Edits to a minibinder against RuvA

The starting design is a 90-residue helical minibinder that lays its first two helices against the target, the Holliday junction ATP-dependent DNA helicase RuvA from Oceanospirillales, of which the sequence here may be a single domain. All structures are modelled, and every effect on binding is predicted from them rather than measured.

Target: MIGHLRGILLEKNPPFMLLDVAGVGYEIEASMNTFYRLPEVGKEVSLYTHMVVREDAQLLYGFADIQEKGLFRELIKTNGVGPKLAITILSGTQGDALFVV

Starting design: HPISAKERKQYQKYLAQQVDVLISEARKEAEEYEASGGKMREEAIRAFKQLLLFSIRLLRKNQEIMTPELREKSRKFIKQLEQAIEKLSQ

Predicted complex (target, then binder):
């Protein structure tokens, strides 16, 4: 389980970013909240992450803080809420405040 | 914070995709509500209202960065969401 990554931001291509961690490129999906908080390409980024492993995919979701990650993990436990909707819900939060709780 | 012109266009595209996700989910829930004859469980109605309220918050929070077209689409969608919330609160 990959729970945190620190590296150099190589690309922003929402919903994805590319993070270089010691020569390994991680593709990470994130909310608008996280994108607004990212530095310029070429700068260092630290992200909390959540990995979803499927038979045909390994997906990383990134968060600017632990509260955003915590909300994501609770949302995807909810029946009918998949990662795409959960990321969308996070894009409407007020950073350190949780609407859905 | 300063967002480059390239970043602004990318964020606008992503926001448009997120608005489409919200419209699709709200439509799906509204169809389920109507199919039940308005007799959904209390927990399901509360969850539906929360989705609608959250959708309004996302739309309002991100209006400043939206294209004029997406802003107008979002304004119309907000009106529909407010009407739906009022109906569900009867």
């Amino acid at each position: 389980m990959i729970g945190h990554l620190r590296g150099i931001l190589l690309e922003k291509n929402p919903p994805f970013m590319l993070l270089d961690v010691a020569g390994v490129g991680y593709e990470i999906e994130a909310s608008m909240n996280t994108f607004y908080r990212l530095p310029e390409v070429g700068k260092e980024v630290s992200l909390y992450t959540h990995m979803v492993v499927r038979e045909d995919a390994q997906l990383l979701y990134g968060f600017a803080d632990i509260q955003e990650k915590g909300l994501f993990r609770e949302l995807i436990k909810t029946n009918g809420v998949g990662p795409k909707l959960a990321i969308t819900i996070l894009s409407g939060t007020q950073g350190d405040a949780l609407f859905v709780v | 914070h300063p967002i480059s012109a390239k970043e602004r266009k990318q964020y606008q595209k992503y926001l448009a995709q997120q608005v489409d996700v919200l419209i699709s989910e709200a439509r799906k829930e509204a169809e389920e509500y109507e199919a039940s004859g308005g007799k959904m469980r209390e927990e399901a109605i509360r969850a539906f209202k929360q989705l609608l309220l959250f959708s309004i918050r996302l739309l309002r929070k991100n209006q400043e960065i939206m294209t004029p077209e997406l802003r107008e689409k979002s304004r119309k969608f907000i009106k529909q969401l407010e009407q739906a919330i009022e109906k569900l609160s009867q």

On binder helix 1, Tyr11 and Tyr14 cover a hydrophobic patch formed by the target's Pro14, Pro15, Met32 and Phe35, while the binder's Glu7 makes a salt bridge with target Lys12. The helix continues past target Thr88 and Leu85. Binder helix 2 lies along target residues Thr88 to Thr93 and reaches target Tyr36.

The first mutant changes binder leucine 58, which rests against target Thr88, Ser91 and Gly92, to isoleucine. The predicted interaction loses much of its strength against the parent sequence, meaning the best design so far. Isoleucine keeps Thr88 and Gly92 but trades Ser91 for target Ile89. Branching close to the backbone probably fits this tight spot poorly.

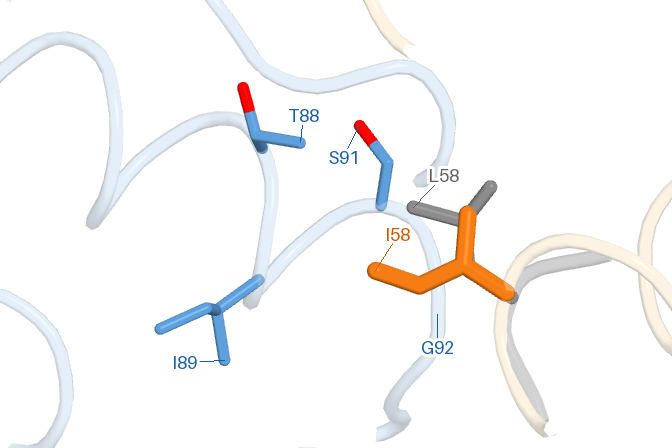
Leucine 58 to isoleucine beside target Thr88, Ile89, Ser91 and Gly92, with the old side chain gray, the new one orange and target residues blue. In every panel, a dashed line is a polar contact in that particular model; some don't hold up in repeat predictions, and the text doesn't count them.

Next is binder tyrosine 14 to glutamate. The tyrosine touches target Pro14, Pro15, Met32 and Phe35 and hydrogen-bonds to the Ala30 backbone. Carrying glutamate, the binder forms a far weaker predicted interaction than the parent sequence. It cannot be placed reliably, plausibly because a charge replaces a ring that covered nonpolar surface.

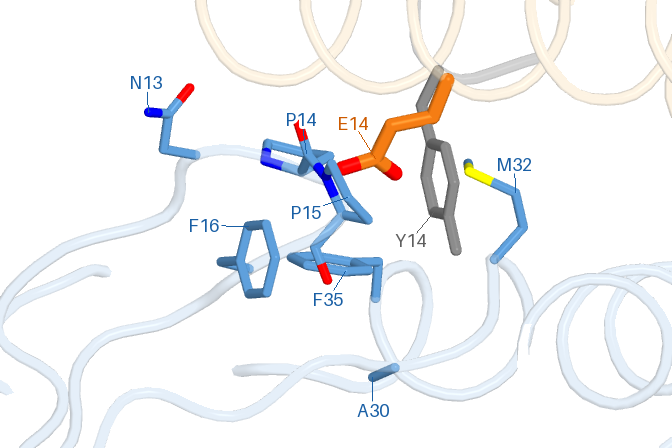
Tyrosine 14 to glutamate, laid onto the earlier pose, near target Pro14, Pro15, Ala30, Met32 and Phe35.

Binder leucine 58 to glutamine revisits the contact with target Thr88, Ser91 and Gly92. This mutant is expected to bind far less avidly than the parent sequence. Its position on the target is uncertain. Together with isoleucine, it suggests that both the shape and the nonpolar character of leucine matter.

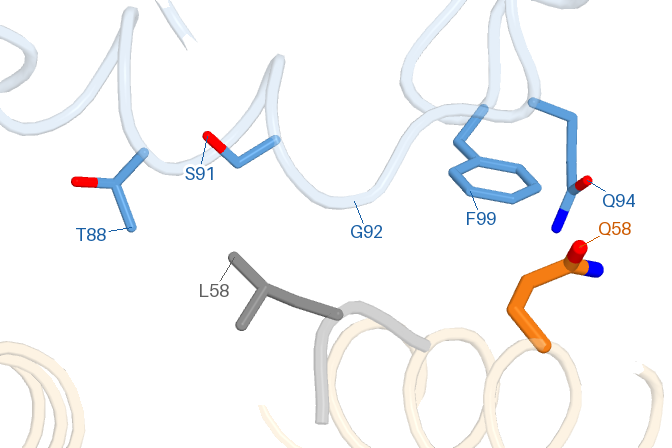
Leucine 58 to glutamine, laid onto the earlier pose, near target Thr88, Ser91 and Gly92.

Binder glutamate 25 to valine alters a residue lying against target Leu85. Predicted engagement fades sharply relative to the parent sequence, and no dependable pose emerges. Although valine might seem a natural partner for leucine, it may be too short to reach, and it favors helices less.

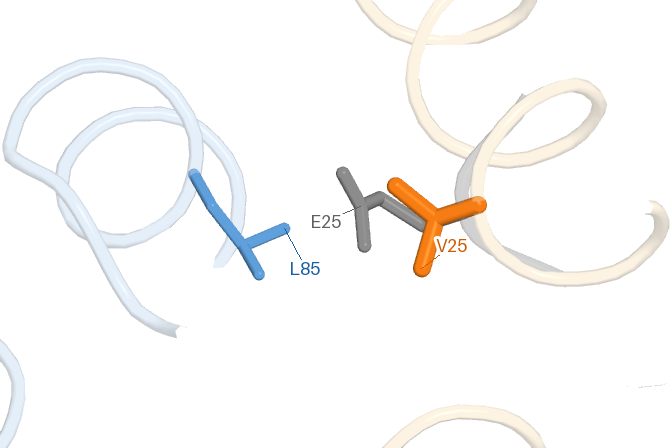
Glutamate 25 to valine, laid onto the earlier pose, near target Leu85.

Binder leucine 15 to arginine replaces a contact with target Met32. The computed change in binding from the parent sequence is a large decrease. The mutant finds no settled placement, and a long, charged side chain probably sits badly against methionine.

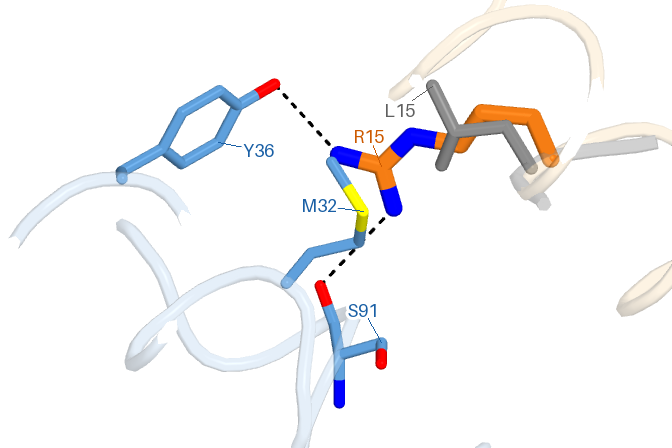
Leucine 15 to arginine near target Met32, Tyr36 and Ser91.

Binder isoleucine 65 to phenylalanine enlarges a helix 2 residue that only grazes target Tyr36. The modelled interaction loses strength against the parent sequence. The new ring makes fuller contact with Tyr36, so the contacts do not explain the loss.

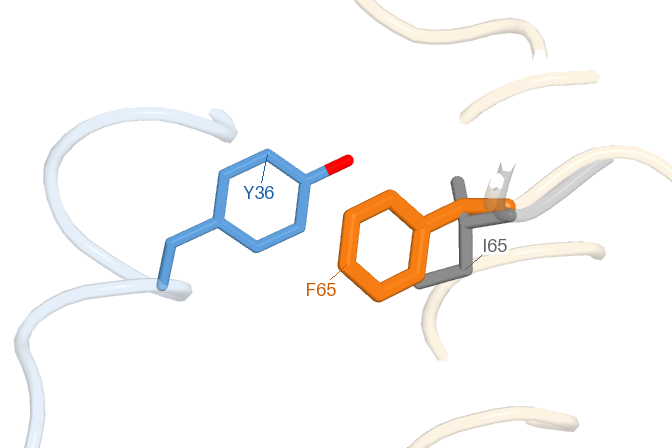
Isoleucine 65 to phenylalanine beside target Tyr36.

The next edit is binder tyrosine 11 to tryptophan. The tyrosine nestles among target Pro14, Met32, Phe35 and Tyr36 and hydrogen-bonds to the Phe35 backbone. With tryptophan, the predicted interaction is far weaker than that of the parent sequence. No clear pose results, perhaps because the larger ring neither fits nor reproduces the hydrogen bond.

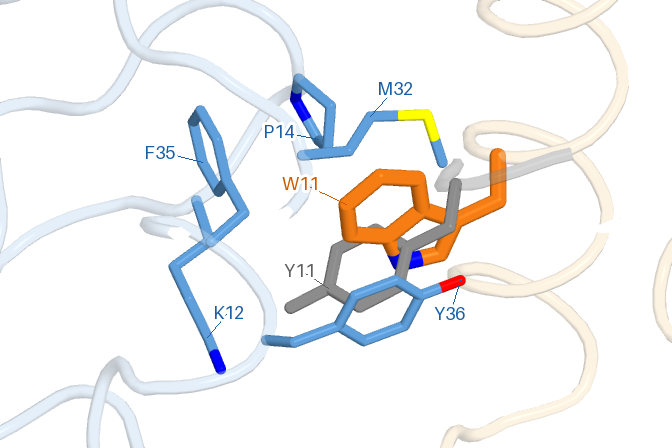
Tyrosine 11 to tryptophan among target Lys12, Pro14, Met32, Phe35 and Tyr36.

Binder arginine 57 to glutamine changes a helix 2 residue that brushes target Gly92. The mutant is expected to bind more avidly than the parent sequence, and the edit is carried forward. Glutamine only skims target Gly92, Thr93 and Phe99, which hardly explains the gain. Removing a positive charge near the binder's own Lys61 may help.

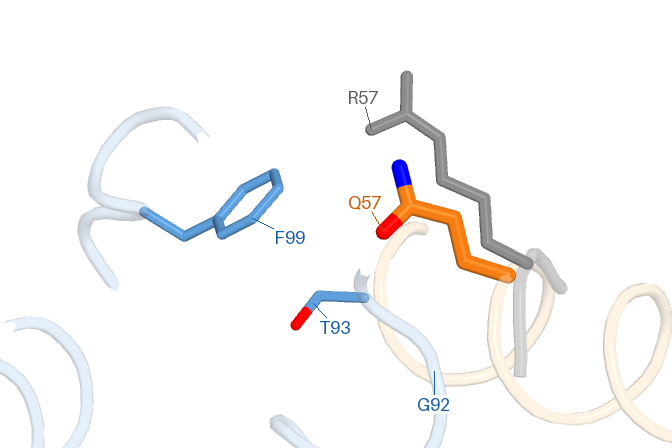
Arginine 57 to glutamine near target Gly92, Thr93 and Phe99.

Binder valine 21 to proline alters a contact with target Thr88. Modelled engagement falls far below that of the new parent sequence. The binding arrangement is unresolved, most likely because proline, lacking a backbone amide hydrogen, disrupts helix 1.

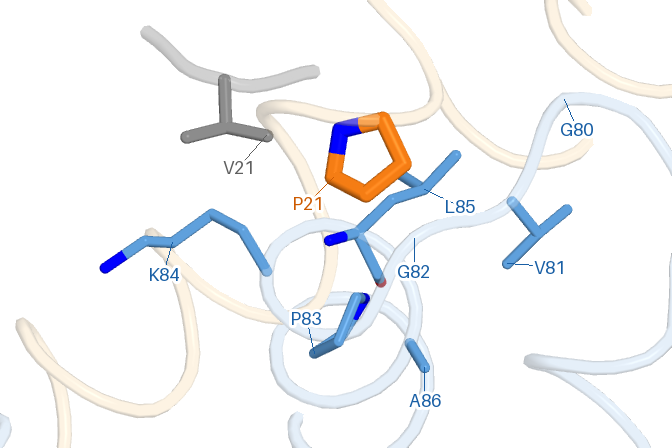
Valine 21 to proline, laid onto the earlier pose, near target residues Gly80 to Ala86.

Binder phenylalanine 54 to tryptophan enlarges a ring that touches target Ile89 and Phe99. Predicted binding increases over the parent sequence, and the edit joins Gln57. Tryptophan keeps Ile89 but not Phe99. Elsewhere, binder Lys61 settles against target Thr93, and binder Val21 leaves target Thr88. The broader ring may seat helix 2 more favorably.

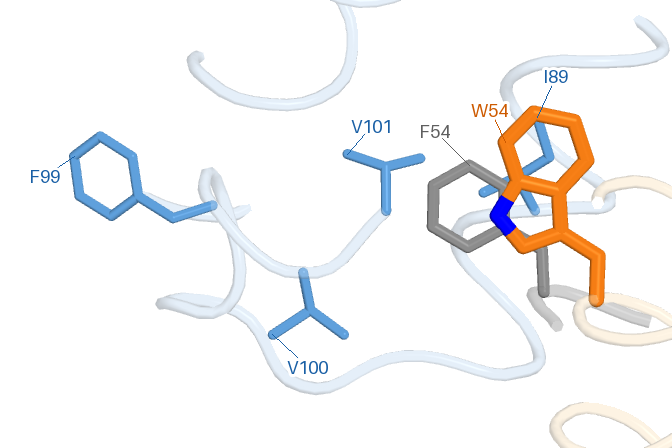
Phenylalanine 54 to tryptophan near target Ile89, Phe99, Val100 and Val101.

Next comes binder asparagine 62 to alanine. The asparagine leans on target Tyr36 and hydrogen-bonds to both it and the target's Ser91 backbone. The predicted interaction loses a great deal of strength against the parent sequence. No trustworthy pose remains, probably because alanine cannot form this polar bridge.

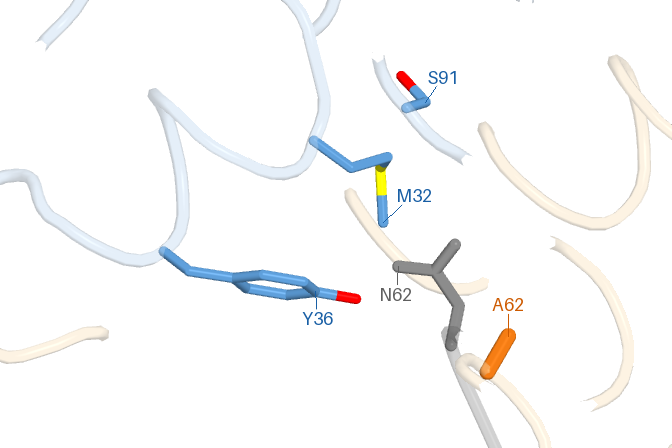
Asparagine 62 to alanine, laid onto the earlier pose, near target Met32, Tyr36 and Ser91.

Binder tyrosine 14 to threonine puts a small residue where the ring meets target Pro14, Pro15, Ala30, Met32 and Phe35. The binder forms a much weaker computed interaction than the parent sequence. Threonine still touches the prolines and Met32 and hydrogen-bonds to the Pro14 backbone, but loses Phe35 and Ala30. Binder Gln10 also loses its hydrogen bond to target Lys12, while binder Gln50 and Gln57 gain contacts at the target's C-terminal end. As with glutamate, the missing ring seems to be the main cost.

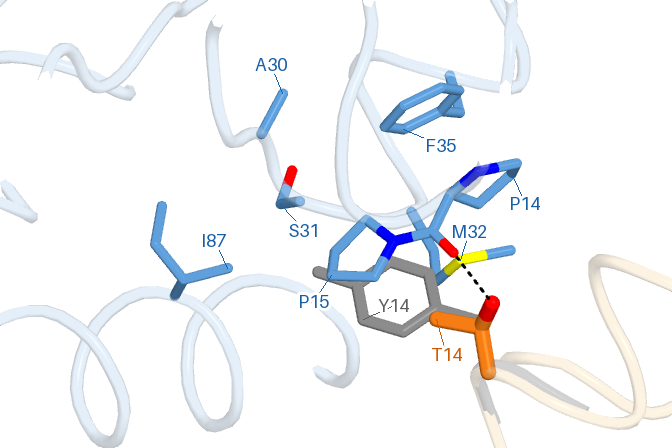
Tyrosine 14 to threonine near target Pro14, Pro15, Ala30, Met32 and Phe35.

Binder isoleucine 78 to leucine changes a helix 3 residue with no lasting target contact. This mutant is predicted to bind more avidly than the parent sequence, and the edit is kept alongside Trp54 and Gln57. Leucine also stays off the target. Binder Leu15 and Gln57 pick up target Met32 and Gly92 respectively, while binder Lys61 no longer rests on target Thr93. The benefit is presumably indirect, through helix stability or internal packing.

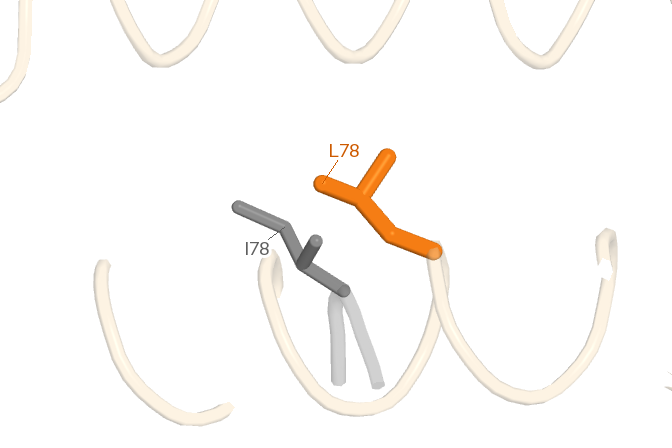
Isoleucine 78 to leucine, with the old binder laid onto the new pose and no target residue close enough to draw.

Binder asparagine 62 to aspartate alters the bridge between target Tyr36 and Ser91. Predicted engagement drops steeply from the parent sequence, and the placement becomes uncertain. Aspartate is similar in size, but its side chain, like alanine's, cannot donate a hydrogen bond, which the Ser91 backbone probably requires.

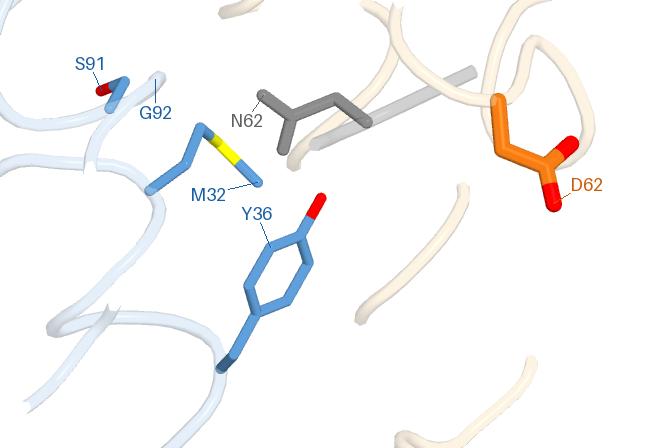
Asparagine 62 to aspartate, laid onto the earlier pose, near target Met32, Tyr36, Ser91 and Gly92.

Binder leucine 22 to methionine changes a contact with target Thr88. Computed binding is about unchanged, and the parent sequence stays. Methionine also reaches target Leu85, but binder Leu15 loses target Met32 and binder Ile65 loses target Tyr36. These shifts may cancel.

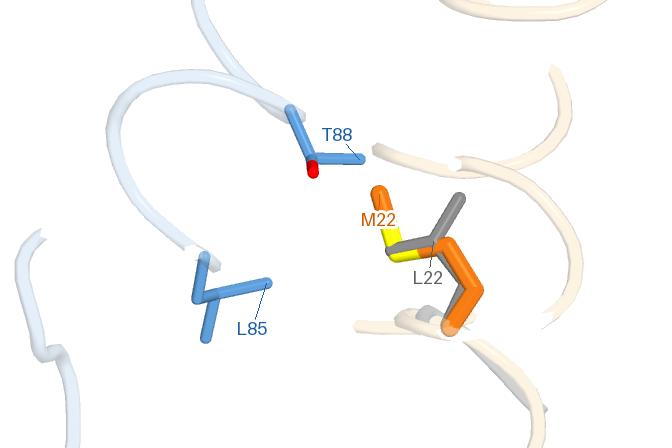
Leucine 22 to methionine beside target Leu85 and Thr88.

Binder leucine 15 to glycine removes a side chain that meets target Met32. The modelled interaction loses much of the parent sequence's strength, with no reliable pose. Like arginine, glycine probably deprives Met32 of a nonpolar partner, and it may also loosen the helix.

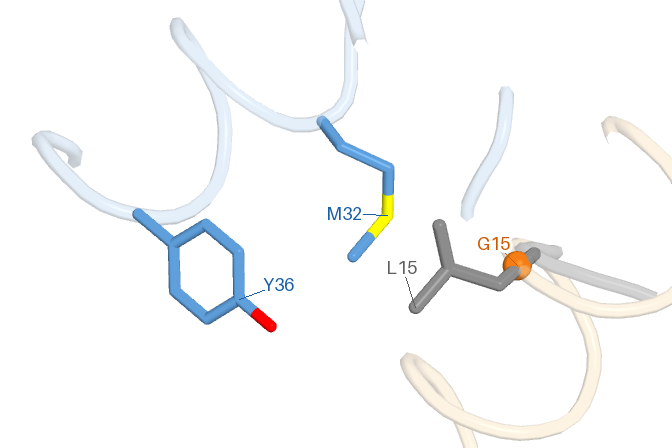
Leucine 15 to glycine near target Met32 and Tyr36.

Binder valine 21 to threonine changes a residue that now lies against target Leu85. The predicted interaction roughly matches that of the parent sequence, which is retained. Threonine keeps Leu85, probably because it resembles valine in shape, although binder Ile65 loses target Tyr36.

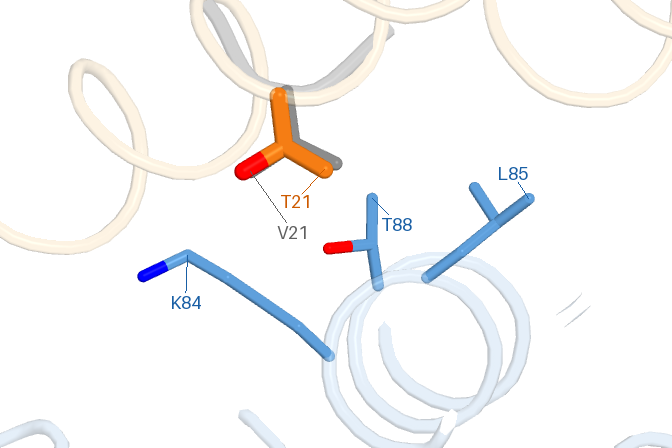
Valine 21 to threonine near target Lys84, Leu85 and Thr88.

The best design combines arginine 57 to glutamine, phenylalanine 54 to tryptophan and isoleucine 78 to leucine. It is predicted to bind far better than the starting design, and its interface is modelled with confidence.

Final design: HPISAKERKQYQKYLAQQVDVLISEARKEAEEYEASGGKMREEAIRAFKQLLLWSIQLLRKNQEIMTPELREKSRKFLKQLEQAIEKLSQ

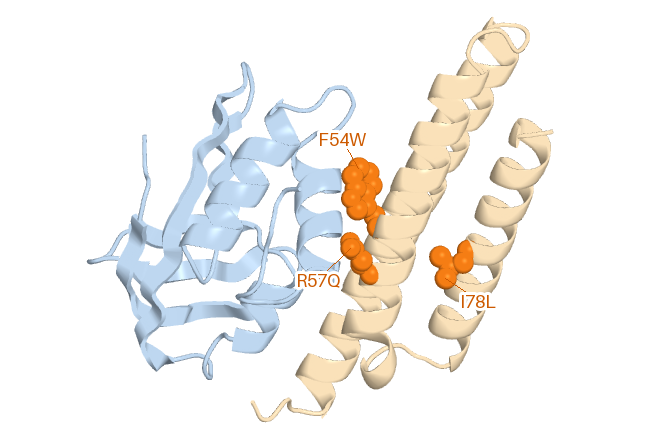
The final complex, with the target pale blue, the binder pale orange and the side chains that differ from the start as orange spheres.

The predictions favor a binder that covers the target's Pro14, Met32 and Phe35 patch with tyrosines at 11 and 14, supported by leucine at 15. On binder helix 2, they favor leucine at 58 against target Ser91 and Gly92, asparagine at 62 bridging target Tyr36 and Ser91, and tryptophan at 54 on target Ile89. Glutamine at binder position 57 and leucine at 78 help despite little or no direct contact.

The binder tolerates threonine at 21 and methionine at 22. The predictions argue against proline or glycine at the helix 1 positions tried, charge at 14 or 15, a small residue at 14, bulkier rings at 11 or 65, beta-branched replacements at 25 or 58, a polar residue at 58, and loss of the amide at 62.